Side-chain replacements in a minibinder against a beet DUF6598 protein

The target is the DUF6598 domain-containing protein of Beta vulgaris subsp. vulgaris.

Target sequence: MASVKQCQAMKVKFSNNVQATISVKLINGDGEDPADVYGNISGRFGIGSQFTLFEKSQSQYIEVRPGEFIPLERDEVVVPGEASELEITAYLMDYDTLSPDDEIANGKAVFLVKSAGTSDKKPITGKYGSIEVNVVWG

Starting binder sequence: VSDFLIAMLMNAIGDFILYVKEFRKVRKEGGEGSEKELARLLRKIIETAIRIYSIMRRMLEEAEAEAQ

Every structure and binding outcome described here is a computational prediction, not a measurement.

The first variant is Y19Q+R51D. Tyr19, on the binder's first helix, hydrogen-bonds to target Thr52 and Glu55, while Arg51, on its second, touches target Ser49 and bonds to the Gln50 backbone. The variant's predicted grip is looser, so the starting design remains the reference, the best design so far. Neither new residue holds a steady contact, perhaps because both are too short.

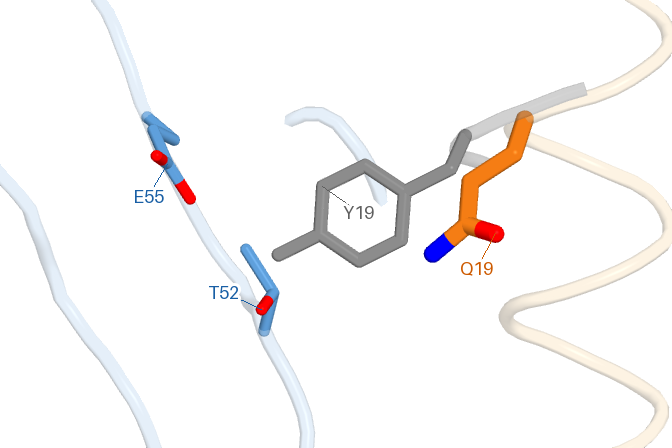
Y19Q is shown with the old side chain gray, the new one orange, and target Thr52 and Glu55 blue. In every panel, a dashed line is a polar contact in that particular model; the description keeps to bonds found in a majority of the models.

In L9V+D15L, binder Leu9 has no steady partner, whereas Asp15 lies against target Phe51 and Thr52, bonds to the Thr52 backbone and forms a salt bridge with Arg74. The pair produces a large loss in predicted binding, and no reliable bound arrangement emerges. Leucine cannot make aspartate's polar bonds, so D15L is the likelier cause.

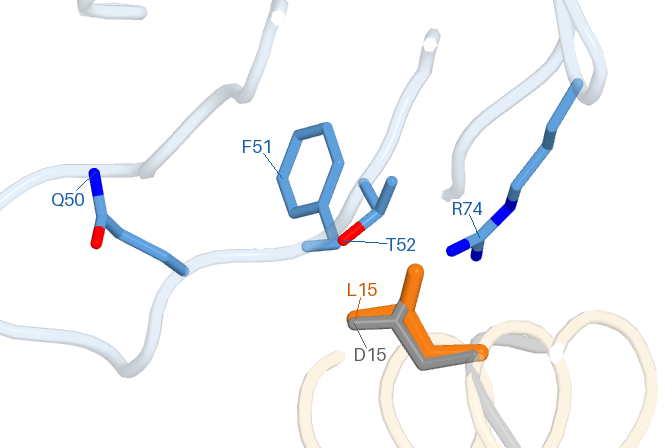
D15L is overlaid on the reference pose near target Phe51, Thr52 and Arg74.

K44R+R51Y replaces binder Lys44, which grazes target Glu55, and Arg51, which meets target Ser49 and Gln50. When both are introduced, predicted binding improves, and this variant becomes the reference. Arg44 forms a salt bridge with target Glu55, plausibly through its longer reach, and Tyr51 hydrogen-bonds to the backbone of target Gly48. Binder Phe4 and Ala7 also gain contact with target Phe45. Either replacement could be responsible.

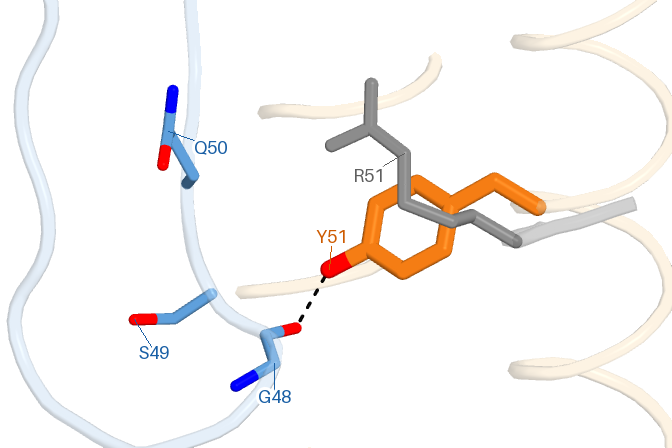
R51Y appears with target Gly48, Ser49 and Gln50.

L18H+E37T changes binder Leu18, which rests against target Glu73 and Arg74, and Glu37, which hydrogen-bonds to target Gln60. The modelled grip is far looser, and the binder cannot be placed with confidence. Histidine may be too polar to replace leucine against the carbon stems of those charged residues, though this pair alone cannot show it.

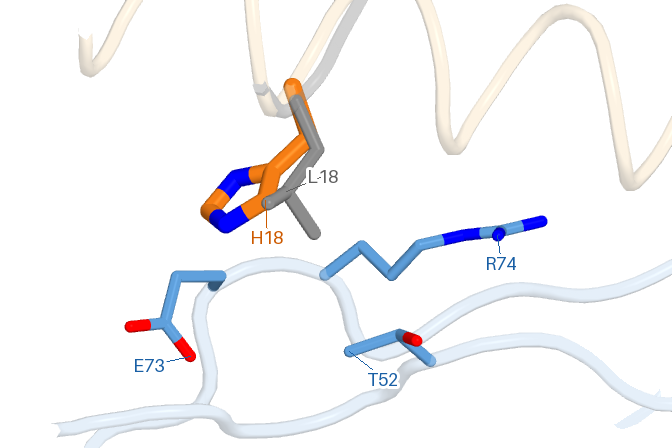
L18H is overlaid on the reference pose near target Thr52, Glu73 and Arg74.

E37T alone again replaces the glutamate bonded to target Gln60. It produces essentially no net change in predicted binding and is not kept. Thr37 only brushes Gln60, suggesting that the bond is dispensable and that L18H drives the preceding loss.

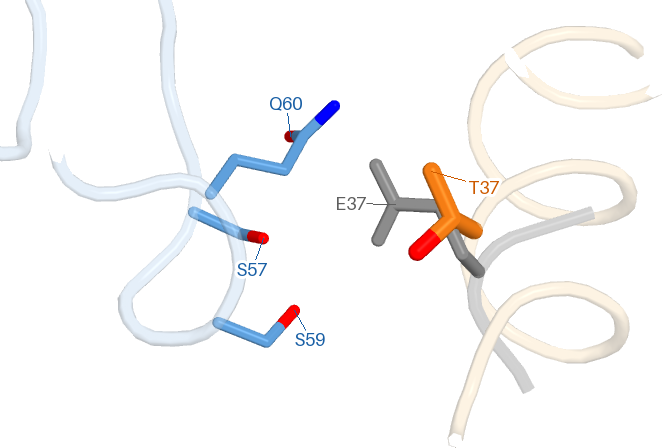
E37T appears with target Ser57, Ser59 and Gln60.

F4Q+Y19V replaces binder Phe4, nestled among target Phe45, Pro80, Glu82 and Ala83, and Tyr19, bonded to target Thr52 and Glu55. Predicted binding declines sharply, leaving no trustworthy pose. Both replacements may hurt, since glutamine lacks the nonpolar ring and valine the bonding hydroxyl.

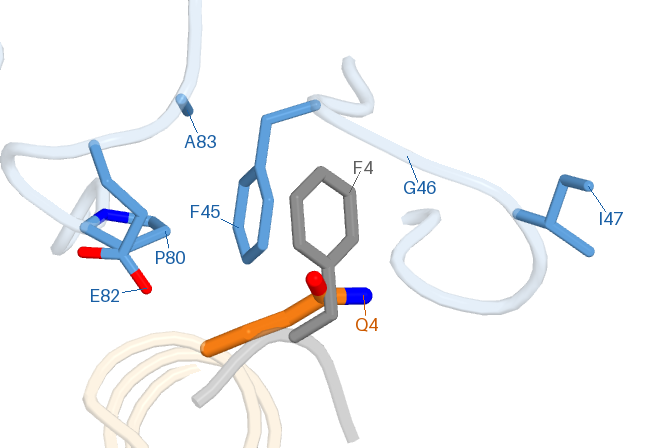
F4Q appears with target Phe45, Pro80, Glu82 and Ala83.

L18K puts a positive charge where the binder's leucine meets target Glu73 and Arg74. The predicted grip is far looser, with no dependable placement. Although lysine could in principle pair with Glu73, repulsion from Arg74 or the cost of shielding a charge from water may outweigh that.

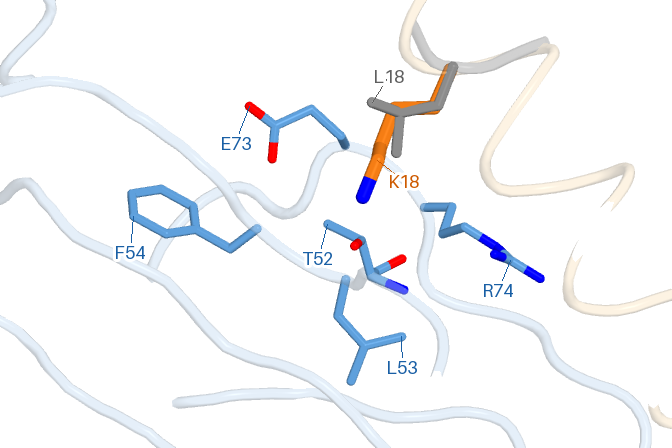
L18K is overlaid on the reference pose near target Thr52, Glu73 and Arg74.

L18Y+Y51T changes that same leucine along with binder Tyr51, which bonds to the backbone of target Gly48. The pair produces a large loss in computed binding, and the pose becomes uncertain. A rigid ring may fit poorly at position 18, and threonine may fall short of Gly48.

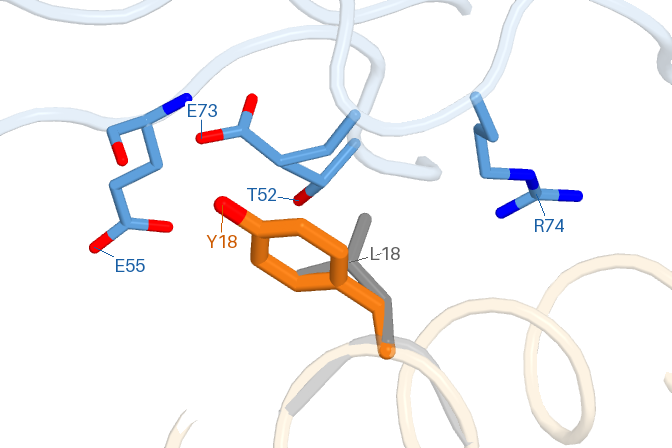
L18Y is overlaid on the reference pose near target Thr52, Glu55, Glu73 and Arg74.

A7Q enlarges binder Ala7, which sits against target Phe45, Val78 and Pro80. Predicted binding declines steeply, and no convincing complex forms. This nonpolar patch probably accommodates a methyl group much more readily than a long, polar side chain.

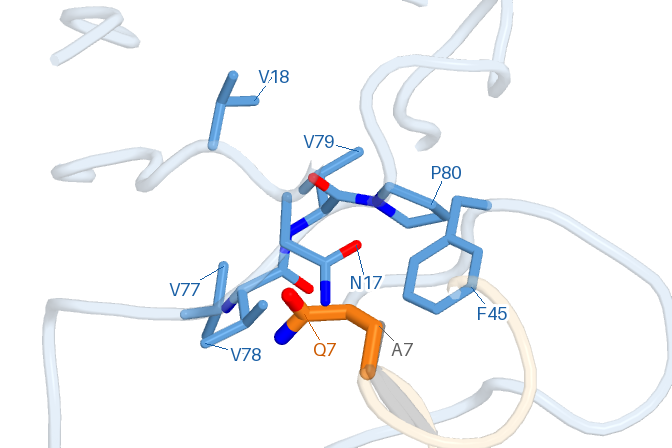
A7Q is overlaid on the reference pose near target Phe45, Val78 and Pro80.

E37N exchanges the binder glutamate bonded to target Gln60 for a shorter, neutral amide. The predicted grip is far tighter, making this the new reference. Asn37 hydrogen-bonds to target Ser57 and Ser59 while leaning on Gln60. Its amide both donates and accepts hydrogen bonds, apparently in a geometry that neither glutamate nor threonine offers. Elsewhere, binder Leu18 and Tyr19 settle against target Thr52, and binder Glu22 gains a salt bridge with target Lys56.

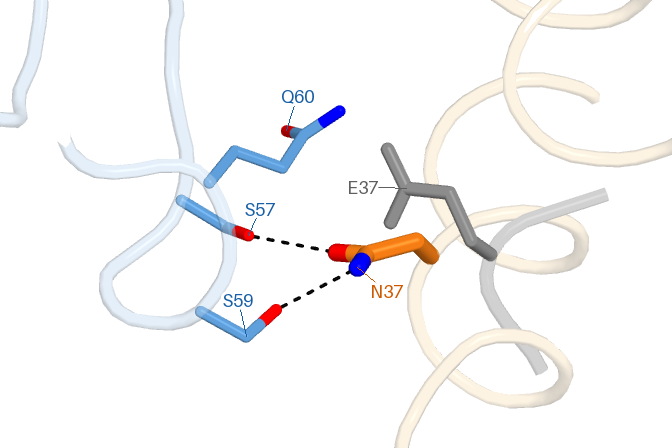
E37N appears with target Ser57, Ser59 and Gln60.

In D3E+L18F, binder Asp3 bonds to the backbone of target Asn16, touches Asn17 and lies near the like-charged Glu82, while binder Leu18 contacts target Thr52, Glu73 and Arg74. The pair produces a loss in predicted binding. Glu3 merely skims the surface, and Phe18 retains only target Glu73. The longer acid probably fits less well without relieving the repulsion, and the ring may be too rigid.

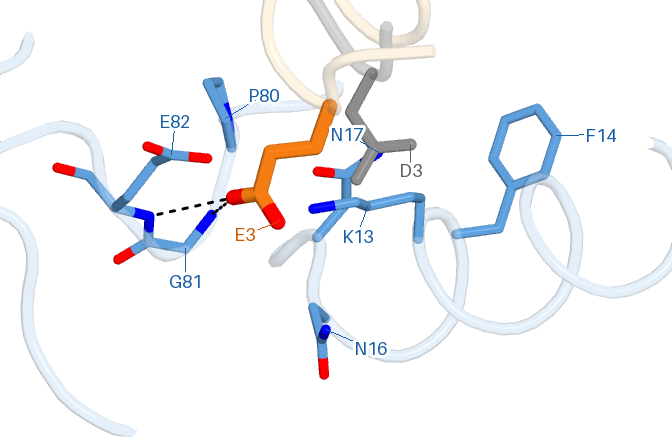
D3E appears with target Lys13, Asn16, Asn17, Pro80 and Glu82.

M10Y replaces binder Met10, which touches target Val78. When it is introduced, modelled binding declines. Tyr10 still reaches Val78, but binder Asn11 no longer packs there, so the ring may displace its neighbour.

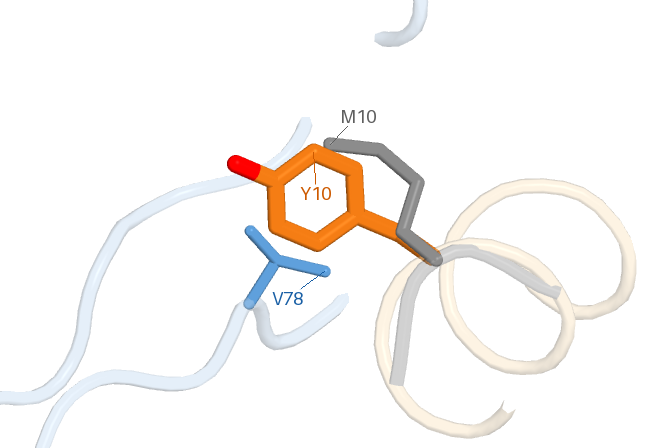
M10Y appears with target Val78.

D3N+L18M returns to binder Asp3, near target Asn16, Asn17 and Glu82, and binder Leu18, against target Thr52, Glu73 and Arg74. The predicted grip is tighter, and both replacements join the reference. Asn3 touches target Asn17 and hydrogen-bonds to Glu82, while Met18 keeps leucine's partners. Trading repulsion for a hydrogen bond is a plausible explanation, but methionine's flexibility could also contribute.

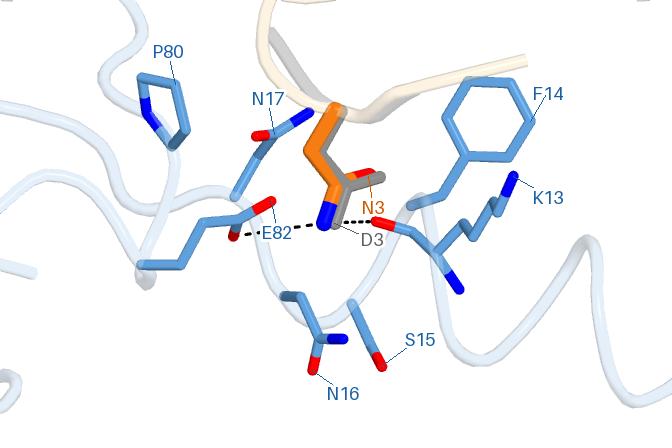
D3N appears with target Asn16, Asn17 and Glu82.

F4L+N37T alters binder Phe4, set among target Phe45, Pro80, Glu82 and Ala83, and Asn37, bonded to target Ser57 and Ser59. It produces a loss in expected binding. Leu4 keeps only target Phe45, Thr37 keeps only target Gln60, and binder Asn3 loses its hold on target Glu82. Reduced packing and the missing serine bonds may both matter.

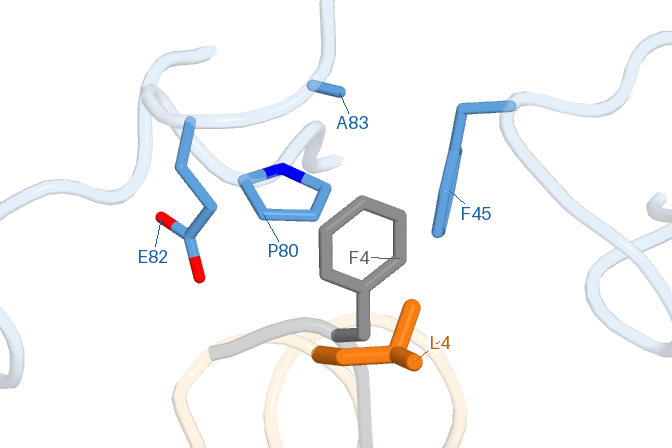
F4L appears with target Phe45, Pro80, Glu82 and Ala83.

M18H replaces the binder methionine spanning target Thr52, Glu73 and Arg74. Predicted binding declines sharply. His18 touches only Glu73, and binder Tyr19 loses its packing against target Thr52 and Glu55. This single replacement supports the inference that a polar ring suits position 18 poorly.

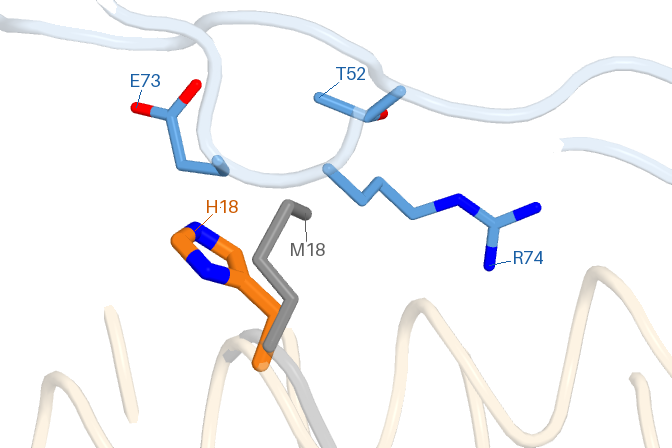
M18H appears with target Thr52, Glu73 and Arg74.

N37Y+Y51N swaps binder Asn37, bonded to target Ser57 and Ser59, with Tyr51, bonded to the backbone of target Gly48. The computed grip is far looser. Tyr37 lies against target Ser57 and Gln60 without the hydrogen bonds, and Asn51 finds no steady partner. Each site seems to need a particular reach as well as a polar group, though the effects are not separated.

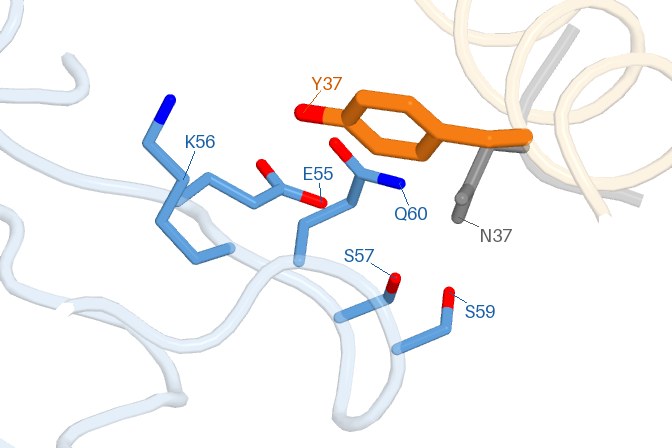
N37Y appears with target Ser57, Ser59 and Gln60.

In E22R+R44V, binder Glu22 pairs with target Lys56 close to the like-charged Glu73, and binder Arg44 pairs with target Glu55. The replacements produce a large loss in predicted binding. Arg22 gains a salt bridge with target Glu73, but Val44 makes no lasting contact, and binder Tyr19 loses packing and its bond to target Thr52. The new bridge apparently cannot repay what is lost.

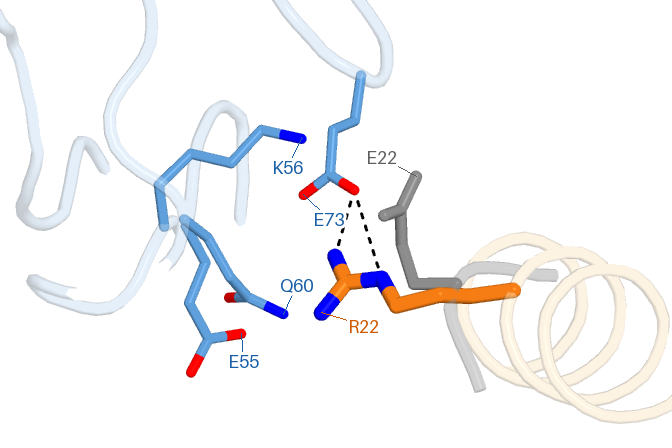
E22R appears with target Glu55, Lys56, Gln60 and Glu73.

The best design overall carries D3N+L18M+E37N+K44R+R51Y. It is predicted to bind far better than the starting design, with a confidently modelled interface.

Final binder sequence: VSNFLIAMLMNAIGDFIMYVKEFRKVRKEGGEGSEKNLARLLRRIIETAIYIYSIMRRMLEEAEAEAQ

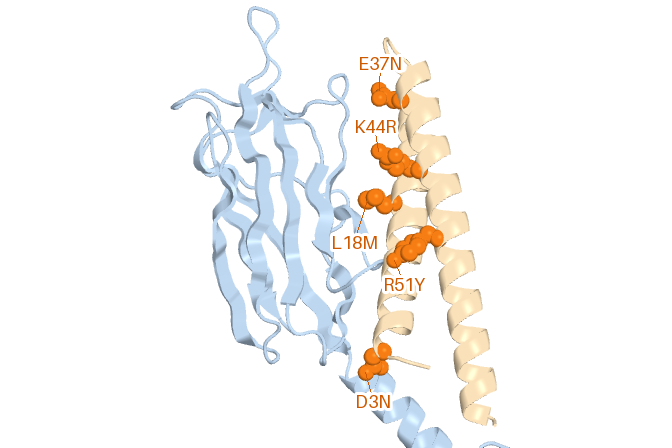
The final complex shows the target in pale blue, the binder in pale orange, and side chains that differ from the start as orange spheres.

On the binder's first helix, the predictions favor aromatic Phe4 and small Ala7 against the target patch around Phe45 and Pro80, with flexible Met10 beside target Val78. Binder Asn11, never varied, bonds to that valine's backbone. Binder Asp15 and Tyr19 supply polar bonds to target Thr52, Arg74 and Glu55. Position 18 appears to want a nonpolar chain without a ring, such as leucine or methionine, and position 3 may prefer a neutral amide near target Glu82.

On the second helix, the clearest predicted gain comes from Asn37 bridging target Ser57 and Ser59. Binder Arg44 and Tyr51, favored as a pair, reach target Glu55 and Gly48 respectively.

The predictions argue against a long polar residue at binder position 7, tyrosine at 10, and histidine or lysine at 18. Less certainly, because the evidence comes from paired replacements, they also disfavor other rings at 18, removing the ring at 4, and giving up the polar contacts at 15, 19, 44 or 51.